Reshaping a minibinder for a Nocardia sensor domain-containing protein

The target is a sensor domain-containing protein from Nocardia, possibly one domain of it.

Target sequence: MSFRPVGIAIAAVVLAGCGDSTISGNPTASQSSVTIVHTDSGLTRLLPGASQFPSHYEAVTLPVDAAGQAAGDLDGVLPGATIDPATCAPQAPTAGPVVMVGTDDHARATLTVELVRTDQNLATLRDQLQRCGTVKVARAGANATITTEMDPPPPLDADDTLALRRTVSSESGSAGMTRHMQTLLGQIGDVRINVTYMSFSDGKADAESLDTLFTTAVTKVRKG

Starting binder: MSNDDDFDRKKEEVKAALESGDEDKLKDLFQNINSDLAILFLASYFPGNDDAEEALRLIARIAR

This is the structural model for those sequences.
């Protein structure tokens, strides 16, 4: 069964910074250029399997066309968004993202795994996030405020981890709903692991599933 | 205006636009939409992996 409407072809807004390097390290502009980088097939093999998501989630691997936008949503920043302060724009990865999303329709929530390659270490990211606790983003007339708070790191045997909470509050309801995110970050070499629980309701976060999936993802990347 | 009311309204609008093949409506509905929210709506409409993947590619094209 296919519901493929023929003729829907809307080109991605891809601001290619390849080789010319005006990517996320150019924070003085009032508008962010979030570059969708090429999918690294080595990263795709490092994703957990769909069956490794907790059983109440239905998981899919995102196609490359969608992975960049989904990854931007984990930071609260869509491609082409204006970010204020501009120095709070996320650094572009050197490869990826590759993304899996698990859905829990009953909880109106998702559990997402993102892998990227990056030359930014987590200490540098922590310093940025501490200075970027409140960020305003604007795109296509829609405005949102992103708040980021650091949590104590999880009691995992991981060399480099971060835990954070984010809330994205829309100043206009048309762009999206207020959402709450809990994120665990790990890094092994140049591979950064992001596992995020995102909720569109006021229900209690599924911290157990988040911790379990994060442990699974770190283990998978460590085994290579 | 609550998140629950907005969630239900958008979910029904997405369903109707997908059923009718209304490309202009889909573009309007998915402009600036959060990707995870879009995937939640699509998962309830497209229960198969292959159909969900095609729908996600459509969303990526429309949302750009």
């Amino acid at each position: 069964m296919s519901f493929r409407p023929v003729g829907i072809a809307i080109a991605a807004v891809v601001l290619a910074g390849c080789g010319d390097s005006t990517i996320s390290g150019n924070p003085t502009a009032s508008q962010s250029s979030v570059t969708i980088v090429h999918t690294d097939s080595g990263l795709t093999r490092l994703l957990p399997g769909a069956s490794q998501f907790p059983s109440h989630y239905e998981a899919v691997t995102l196609p490359v066309d969608a992975a960049g936008q989904a990854a931007g949503d984990l930071d609260g920043v869509l491609p082409g968004a204006t970010i204020d302060p501009a120095t709070c724009a996320p650094q572009a990865p050197t490869a990826g993202p590759v993304v899996m999303v698990g859905t829990d329709d009953h909880a109106r929530a998702t559990l997402t795994v993102e892998l990227v390659r990056t030359d930014q270490n987590l200490a540098t990211l922590r310093d940025q996030l501490q200075r970027c606790g409140t960020v305003k983003v604007a795109r296509a007339g829609a405005n949102a405020t992103i708040t980021t708070e650091m949590d104590p790191p999880p009691p995992l045997d991981a060399d480099d981890t971060l835990a954070l909470r984010r809330t994205v509050s829309s100043e206009s309801g048309s762009a999206g709903m207020t959402r709450h995110m809990q994120t665990l970050l790990g890094q092994i070499g140049d591979v950064r692991i992001n596992v995020t629980y995102m909720s569109f309701s006021d229900g209690k976060a599924d911290a157990e599933s988040l911790d379990t999936l994060f442990t699974t993802a770190v283990t998978k990347v460590r085994k290579g | 205006m609550s998140n629950d009311d907005d969630f239900d309204r958008k979910k029904e609008e997405v369903k109707a636009a997908l059923e009718s093949g209304d490309e202009d409506k889909l573009k309007d509905l998915f402009q600036n939409i959060n990707s995870d929210l879009a995937i939640l709506f699509l998962a309830s409409y497209f229960p198969g992996n292959d159909d969900a993947e095609e729908a996600l590619r459509l969303i990526a094209r429309i949302a750009r």

All structures and effects here are computed, each outcome coming from a comparison of predicted interfaces rather than a measurement.

The binder's Leu40 lies against the target's Thr103, Arg108, Ala109, Thr110 and Phe200. Ala43 meets Thr103, Ala63 grazes Gln69, and Ile62 has no regular partner. Does a variant with threonine in place of Leu40, glycine for Ala43, proline for Ile62 and valine for Ala63 bind more tightly? No; predicted binding is far weaker, with no reliable pose. Lost nonpolar surface or destabilized helices could be responsible.

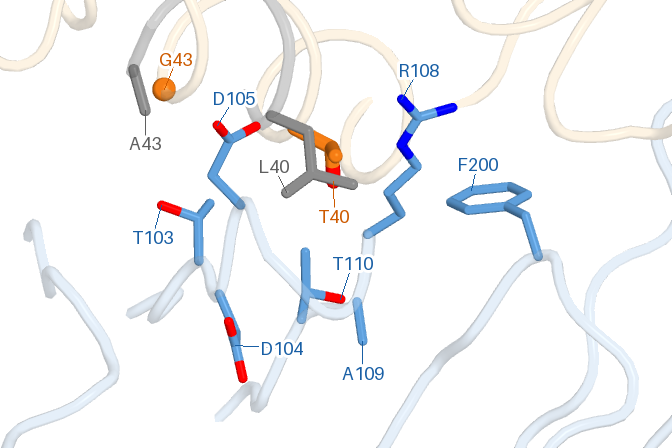
Thr40 and Gly43 near the target's Thr103, Arg108 and Phe200, with old side chains gray, new ones orange and target residues blue. Throughout, dashed lines are the polar contacts of just the one model drawn; some don't hold up in repeat predictions, and the text doesn't count them.

Is asparagine in place of Glu23, which makes no lasting contact from the binder's second helix, deleterious? No, it is predicted to be neutral. Asn23 also stays clear, and a salt bridge lost elsewhere, from Glu54 to the target's Arg4, seems dispensable.

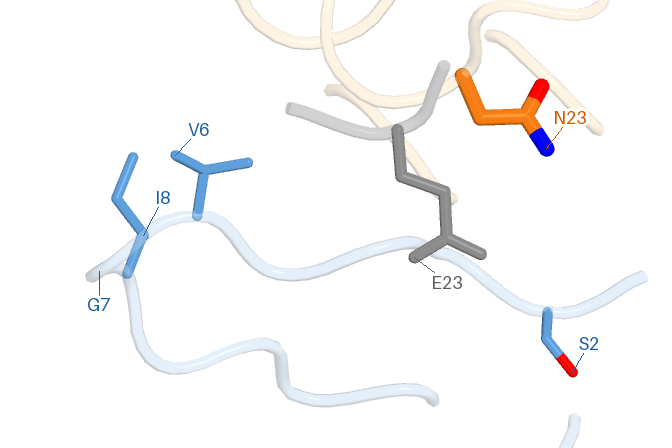
Asparagine in place of Glu23, with the target's Ser2, Val6 and Ile8.

The binder's loop residue Asn34 rests on the target's Asp73, Arg179 and Phe200. Does leucine in its place help or harm? It harms predicted binding, and no dependable pose emerges. Leucine may suit this partly charged patch, or the loop's shape, poorly.

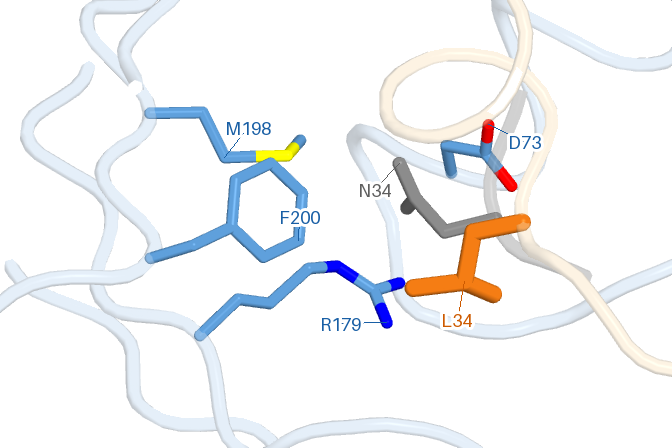
Leucine in place of Asn34, beside the target's Asp73, Arg179 and Phe200.

Might proline in place of the same Asn34 be expected to bind more poorly? No; it should bind better, and this variant becomes the parent sequence. Pro34 retains the target's Asp73 and Arg179 as the binder shifts. Its ring restricts the backbone, as leucine cannot, and may steady the entry to the third helix.

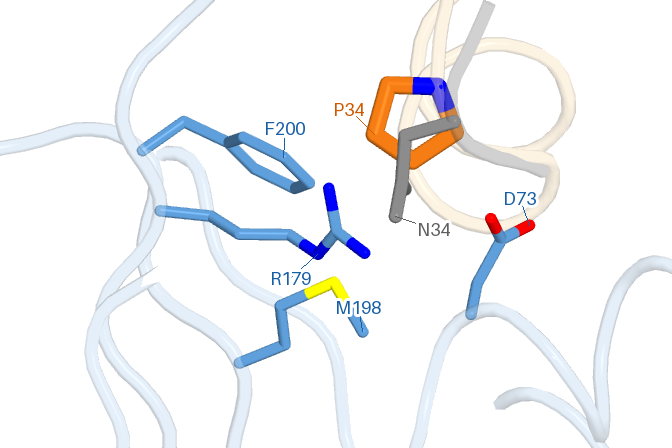
Proline in place of Asn34, beside the target's Asp73, Arg179 and Phe200.

The binder's Asp4 pairs with the target's Arg108, Ser35 hydrogen-bonds to Asp73, Asp36 bonds to Thr110 and Thr112, and Ser44 brushes Asp105. Do glutamate in place of Asp4, tyrosine for Asp36 and arginine for both serines tighten binding? No; it is predicted to be much weaker. Arg44 gains a salt bridge to the target's Glu58, but Glu4 loses its own, Arg35 approaches the like-charged Arg139, and Tyr36 spreads toward Leu74. The added bulk may displace the third helix.

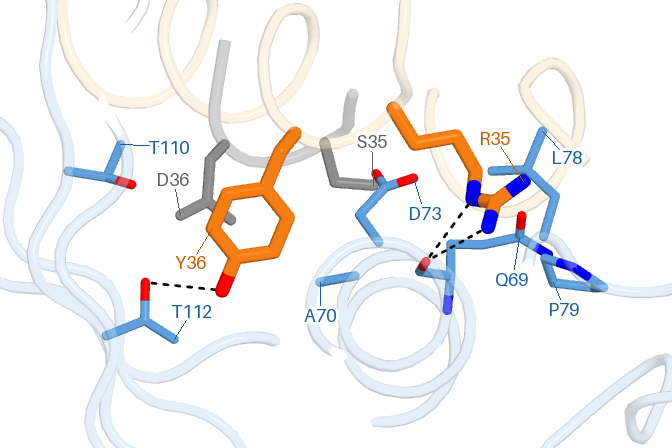
Tyr36 and Arg35 near the target's Gln69, Asp73, Thr110 and Thr112.

In the binder's first helix, Asp6 touches the target's Met177, Phe7 covers Arg108, Met177 and Phe200, and Asp8 pairs with Arg108. Farther along, Phe30 skims Gln69. Is serine in place of Asp6, with leucine for Phe7, glutamate for Asp8 and tyrosine for Phe30, deleterious? Yes, severely so in the prediction, which finds no trustworthy pose. Losing the aromatic cover over Arg108 is one possible cause.

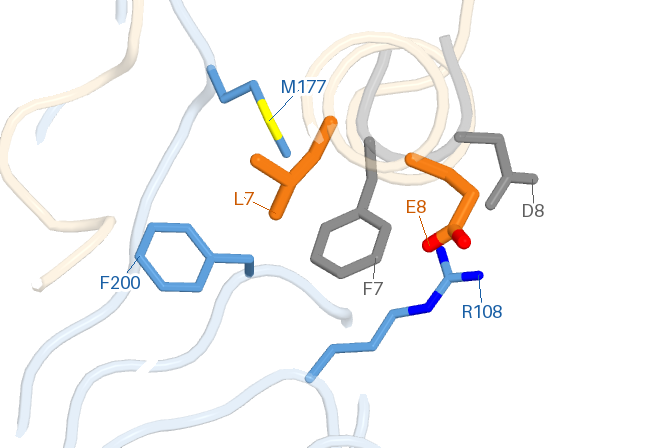
Leu7 and Glu8, laid onto the parent's pose, near the target's Arg108, Met177 and Phe200.

The binder's Leu37 sits on the target's Met177 and Phe200, and Leu56 on Val60. Does isoleucine in place of Leu37, with tryptophan for Leu56, help or harm? It greatly harms modelled binding. Ile37 leaves Met177 for Arg179 and Met198, while Trp56 reaches Leu62, Ala66 and Val101. The binder's Ser35 and Asp36 lose side-chain hydrogen bonds, suggesting that the new shapes unseat the third helix.

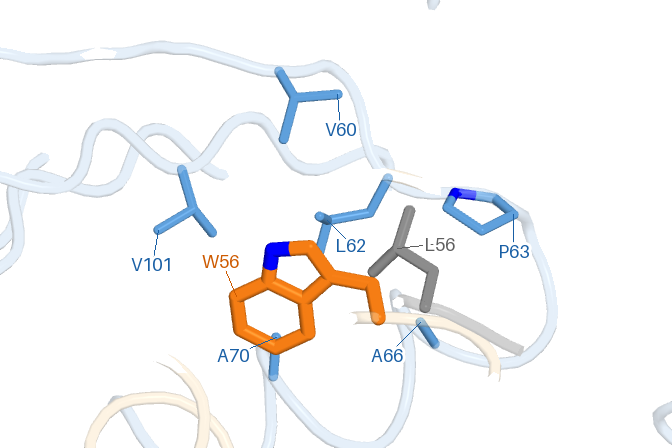
Tryptophan in place of Leu56, with the old binder laid onto the new pose, near the target's Leu62, Ala66 and Val101.

The binder's Asp6 touches the target's Met177, and Ala60 barely reaches Asp65. Might leucine in place of Asp6, with aspartate for Ala60, weaken binding? No; better binding is expected, and both replacements enter the parent sequence. Leu6 offers Met177 a nonpolar partner, while Asp60 meets Pro63 but lies near the like-charged Asp65. Leucine is the easier benefit to rationalize, though neither is tested alone.

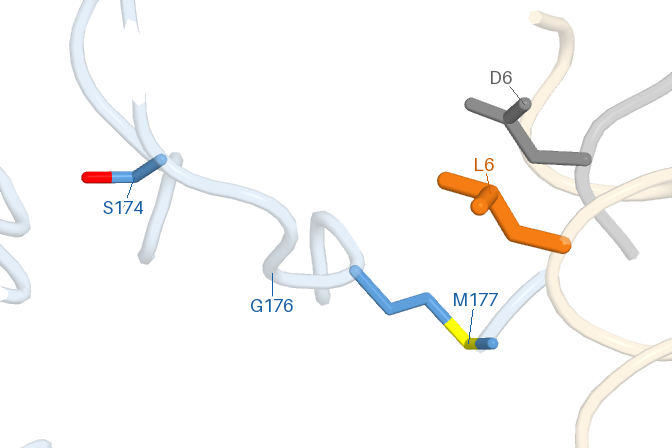
Leucine in place of Asp6, beside the target's Ser174, Gly176 and Met177.

The binder's Leu37, Ala43 and Ser44 face the target's Met177 and Phe200, Thr103, and Asp105 respectively, while Lys27 is free. Does tyrosine in place of Leu37, with serine for Ala43, aspartate for Ser44 and glutamine for Lys27, bind more tightly? No; predicted binding is far weaker and the pose is uncertain. Tyrosine may crowd its site, and Asp44 may repel Asp105.

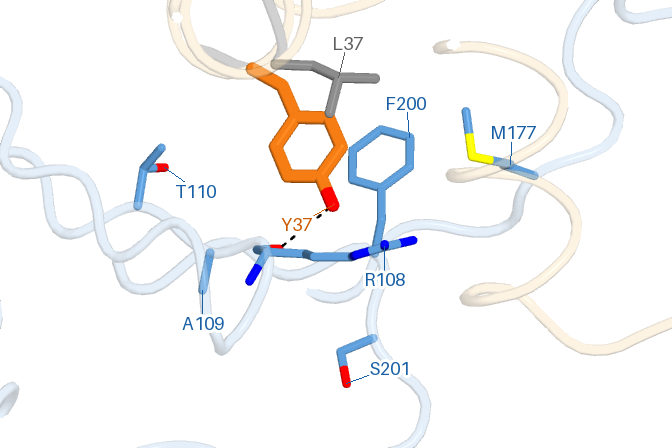
Tyrosine in place of Leu37, near the target's Met177 and Phe200.

Is alanine in place of that same Leu37 deleterious, alongside leucine for Ala63, which grazes the target's Gln69? Yes, predicted binding falls. Leu63 lies against the target's Ala66 and Gln69, but Ala37 keeps only Phe200. Losing its contact with Met177 may outweigh that gain.

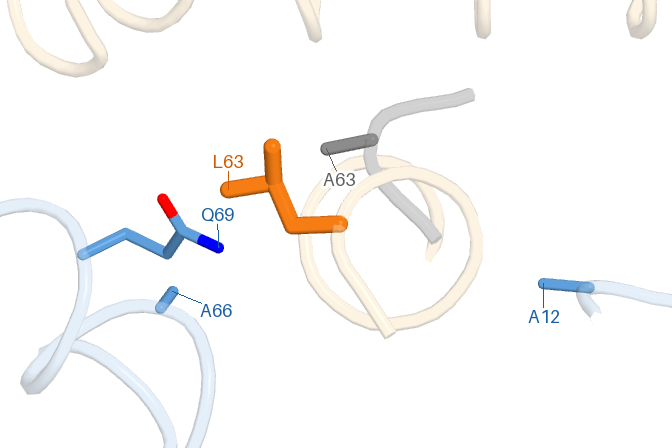
Leucine in place of Ala63, near the target's Ala66 and Gln69.

The binder's Asp4 forms a salt bridge with the target's Arg108, and Glu23 remains unengaged. Does glutamate in place of Asp4, with arginine for Glu23, help or harm? It harms computed binding. Arg23 finds no partner, while Glu4 again loses the bridge, now bonding to the backbone of the target's like-charged Asp202. The shorter acid appears better positioned.

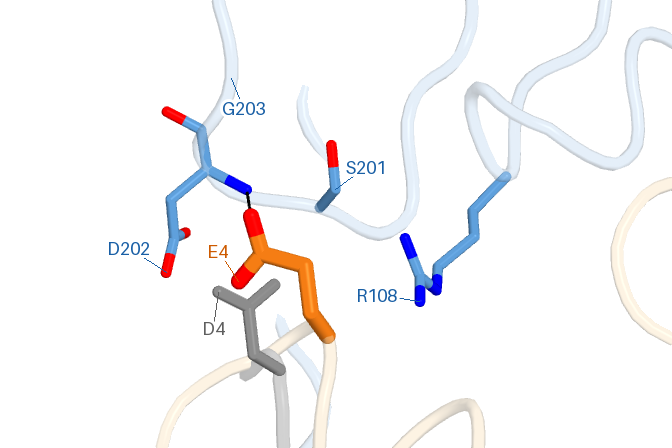
Glutamate in place of Asp4, near the target's Arg108, Ser201 and Asp202.

Of the binder's Glu23, Glu54, Leu56 and Arg61, only Leu56 consistently touches the target, at Val60. Might lysine in place of Glu23, glutamate for Leu56 and alanine for the other two be expected to bind more poorly? No; binding should be similar, and the parent sequence stays. None of the new residues holds a contact, suggesting that even Leu56 contributes little.

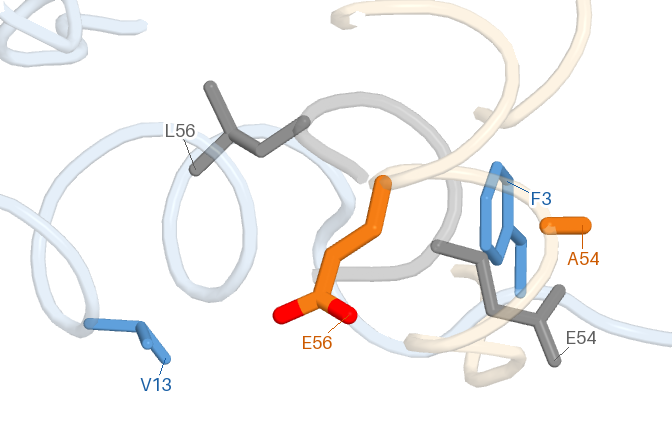
Glu56 and Ala54, with the old binder laid onto the new pose, and the target's Phe3 and Val13.

The binder's Leu40 now lies on the target's Thr103 and Arg108. Does glutamine in its place give tighter binding? No; predicted binding is much weaker. Gln40 keeps only Thr103, and the binder's neighbouring Ile39 and Ala43 lose hold of Val101 and Thr103. This lone replacement suggests that the site needs a nonpolar side chain.

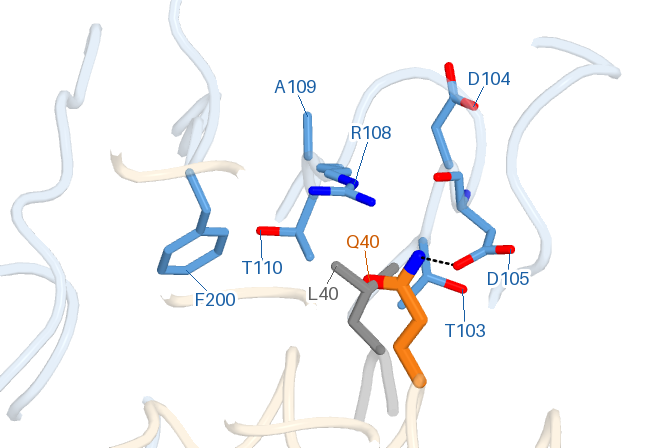
Glutamine in place of Leu40, near the target's Thr103 and Arg108.

The binder's Ala43 rests on the target's Thr103, and Leu56 on Val60. Is glutamate in place of Ala43, with isoleucine for Leu56, deleterious? Yes, the predicted loss is large, with no settled pose. Since position 56 has already tolerated a bigger change, repulsion between Glu43 and the target's Glu58 is the likelier explanation.

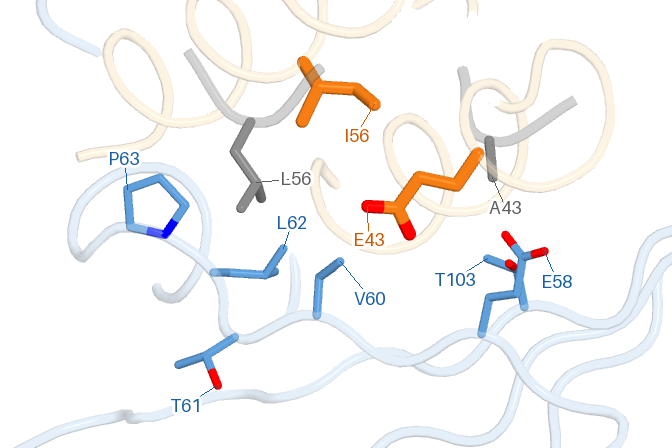
Glu43 and Ile56, laid onto the parent's pose, near the target's Glu58, Val60 and Thr103.

The binder's Leu6 touches the target's Met177, Asn32 brushes Arg139, Asp36 bonds to Thr110 and Thr112, and Asp60 meets Pro63. Does tyrosine in place of both Leu6 and Asp36, with valine for Asn32 and glutamate for Asp60, help or harm? It harms predicted binding badly. Both tyrosines touch more of the target, but Tyr36 forfeits the threonine bonds, and Val32 and Glu60 make no lasting contact. Bulk at position 36 is again suspect.

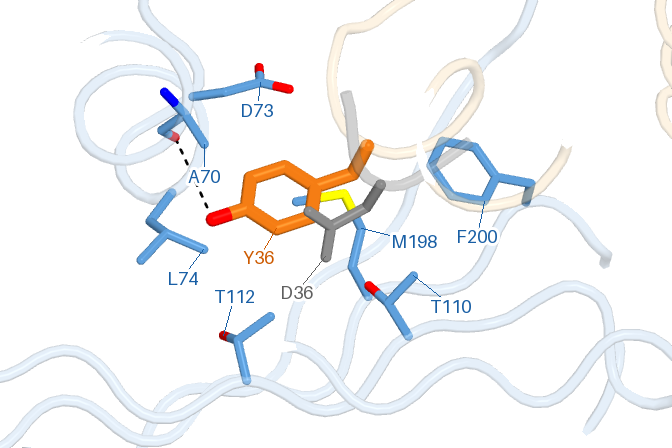
Tyrosine in place of Asp36, among the target's Asp73, Thr110, Thr112 and Met198.

The binder's Ala43 touches the target's Thr103, Ser44 and Ile59 skim Asp105 and Ala66, and Ala52 is free. Might asparagine in place of Ala43, lysine for both Ser44 and Ala52, and leucine for Ile59 weaken binding? No; it should improve, and all four join the parent sequence. Asn43 hydrogen-bonds to Thr103 and the backbone of the target's Glu58. Lys44 forms a salt bridge with Asp105 and Lys52 with Glu58, while Leu59 still only skims Ala66. Together they probably complement this acidic edge.

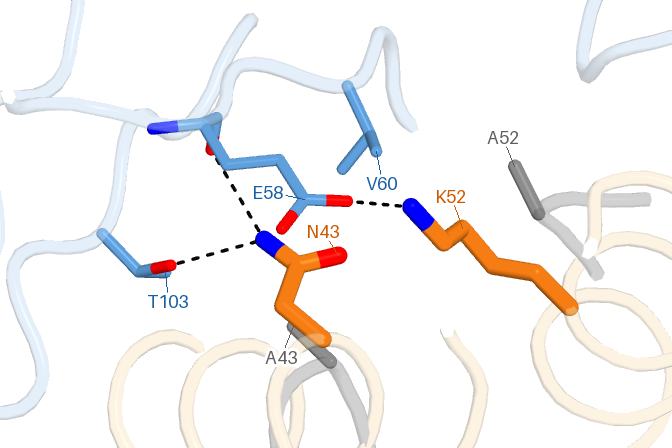
Asn43 and Lys52, with the old binder laid onto the new pose, near the target's Glu58 and Thr103.

The binder's Asp36 bonds to the target's Thr110 and Thr112 and touches Val101 and Met198. Does proline in its place bind more tightly? No, predicted binding is essentially unchanged, so aspartate stays. Pro36 contacts Thr110 and Met198 without hydrogen bonds, while the binder's Leu40 gains Ala109 and Thr110. Compactness may matter more here than those bonds.

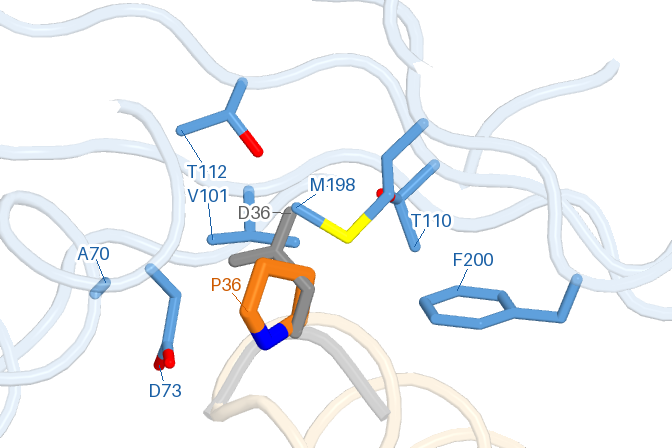
Proline in place of Asp36, near the target's Thr110, Thr112 and Met198.

The binder's Phe7 covers the target's Arg108 and Phe200, Ser35 meets Ala70 and Asp73, Lys52 pairs with Glu58, and Glu53 is free. Is tryptophan in place of Phe7, with arginine for Lys52 and asparagine for both Ser35 and Glu53, deleterious? Yes, modelled binding weakens. Trp7 adds Met177, Asn35 adds Gln69, Arg52 keeps the salt bridge and Asn53 stays free. These contacts do not explain the decline.

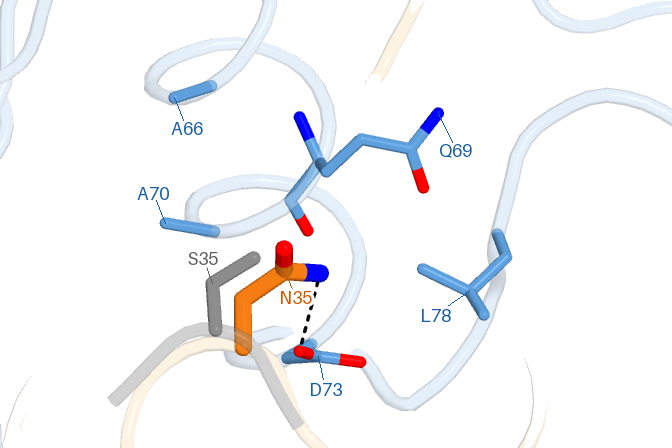
Asparagine in place of Ser35, near the target's Gln69, Ala70 and Asp73.

The best design carries Leu6, Pro34, Asn43, Lys44, Lys52, Leu59 and Asp60. It has a confidently modelled interface and is predicted to bind far better than the starting binder.

Final binder: MSNDDLFDRKKEEVKAALESGDEDKLKDLFQNIPSDLAILFLNKYFPGNDDKEEALRLLDRIAR

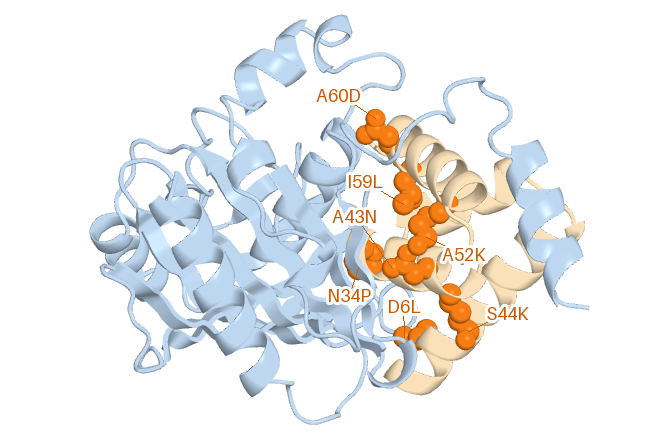
The final complex, with the target pale blue, the binder pale orange and side chains that differ from the start as orange spheres.

The predictions favor a binder whose third helix lies across the target's strands, with proline at 34, compact residues at 35 and 36, and nonpolar Leu37, Ile39 and Leu40 covering the surface from Val101 and Thr103 to Met177 and Phe200. In the first helix they favor aspartates at 4 and 8 and phenylalanine at 7 around the target's Arg108, with leucine at 6 against Met177. Toward the target's Glu58, Thr103 and Asp105, they favor Asn43, Lys44 and Lys52 as a group.

The predictions most clearly disfavor glutamine at binder position 40 and leucine at 34. Evidence from combined replacements also argues against tyrosine at 36, replacing Leu37, lengthening Asp4, and acids at 43 or 44. Additional contacts alone are a poor guide to predicted binding on this target.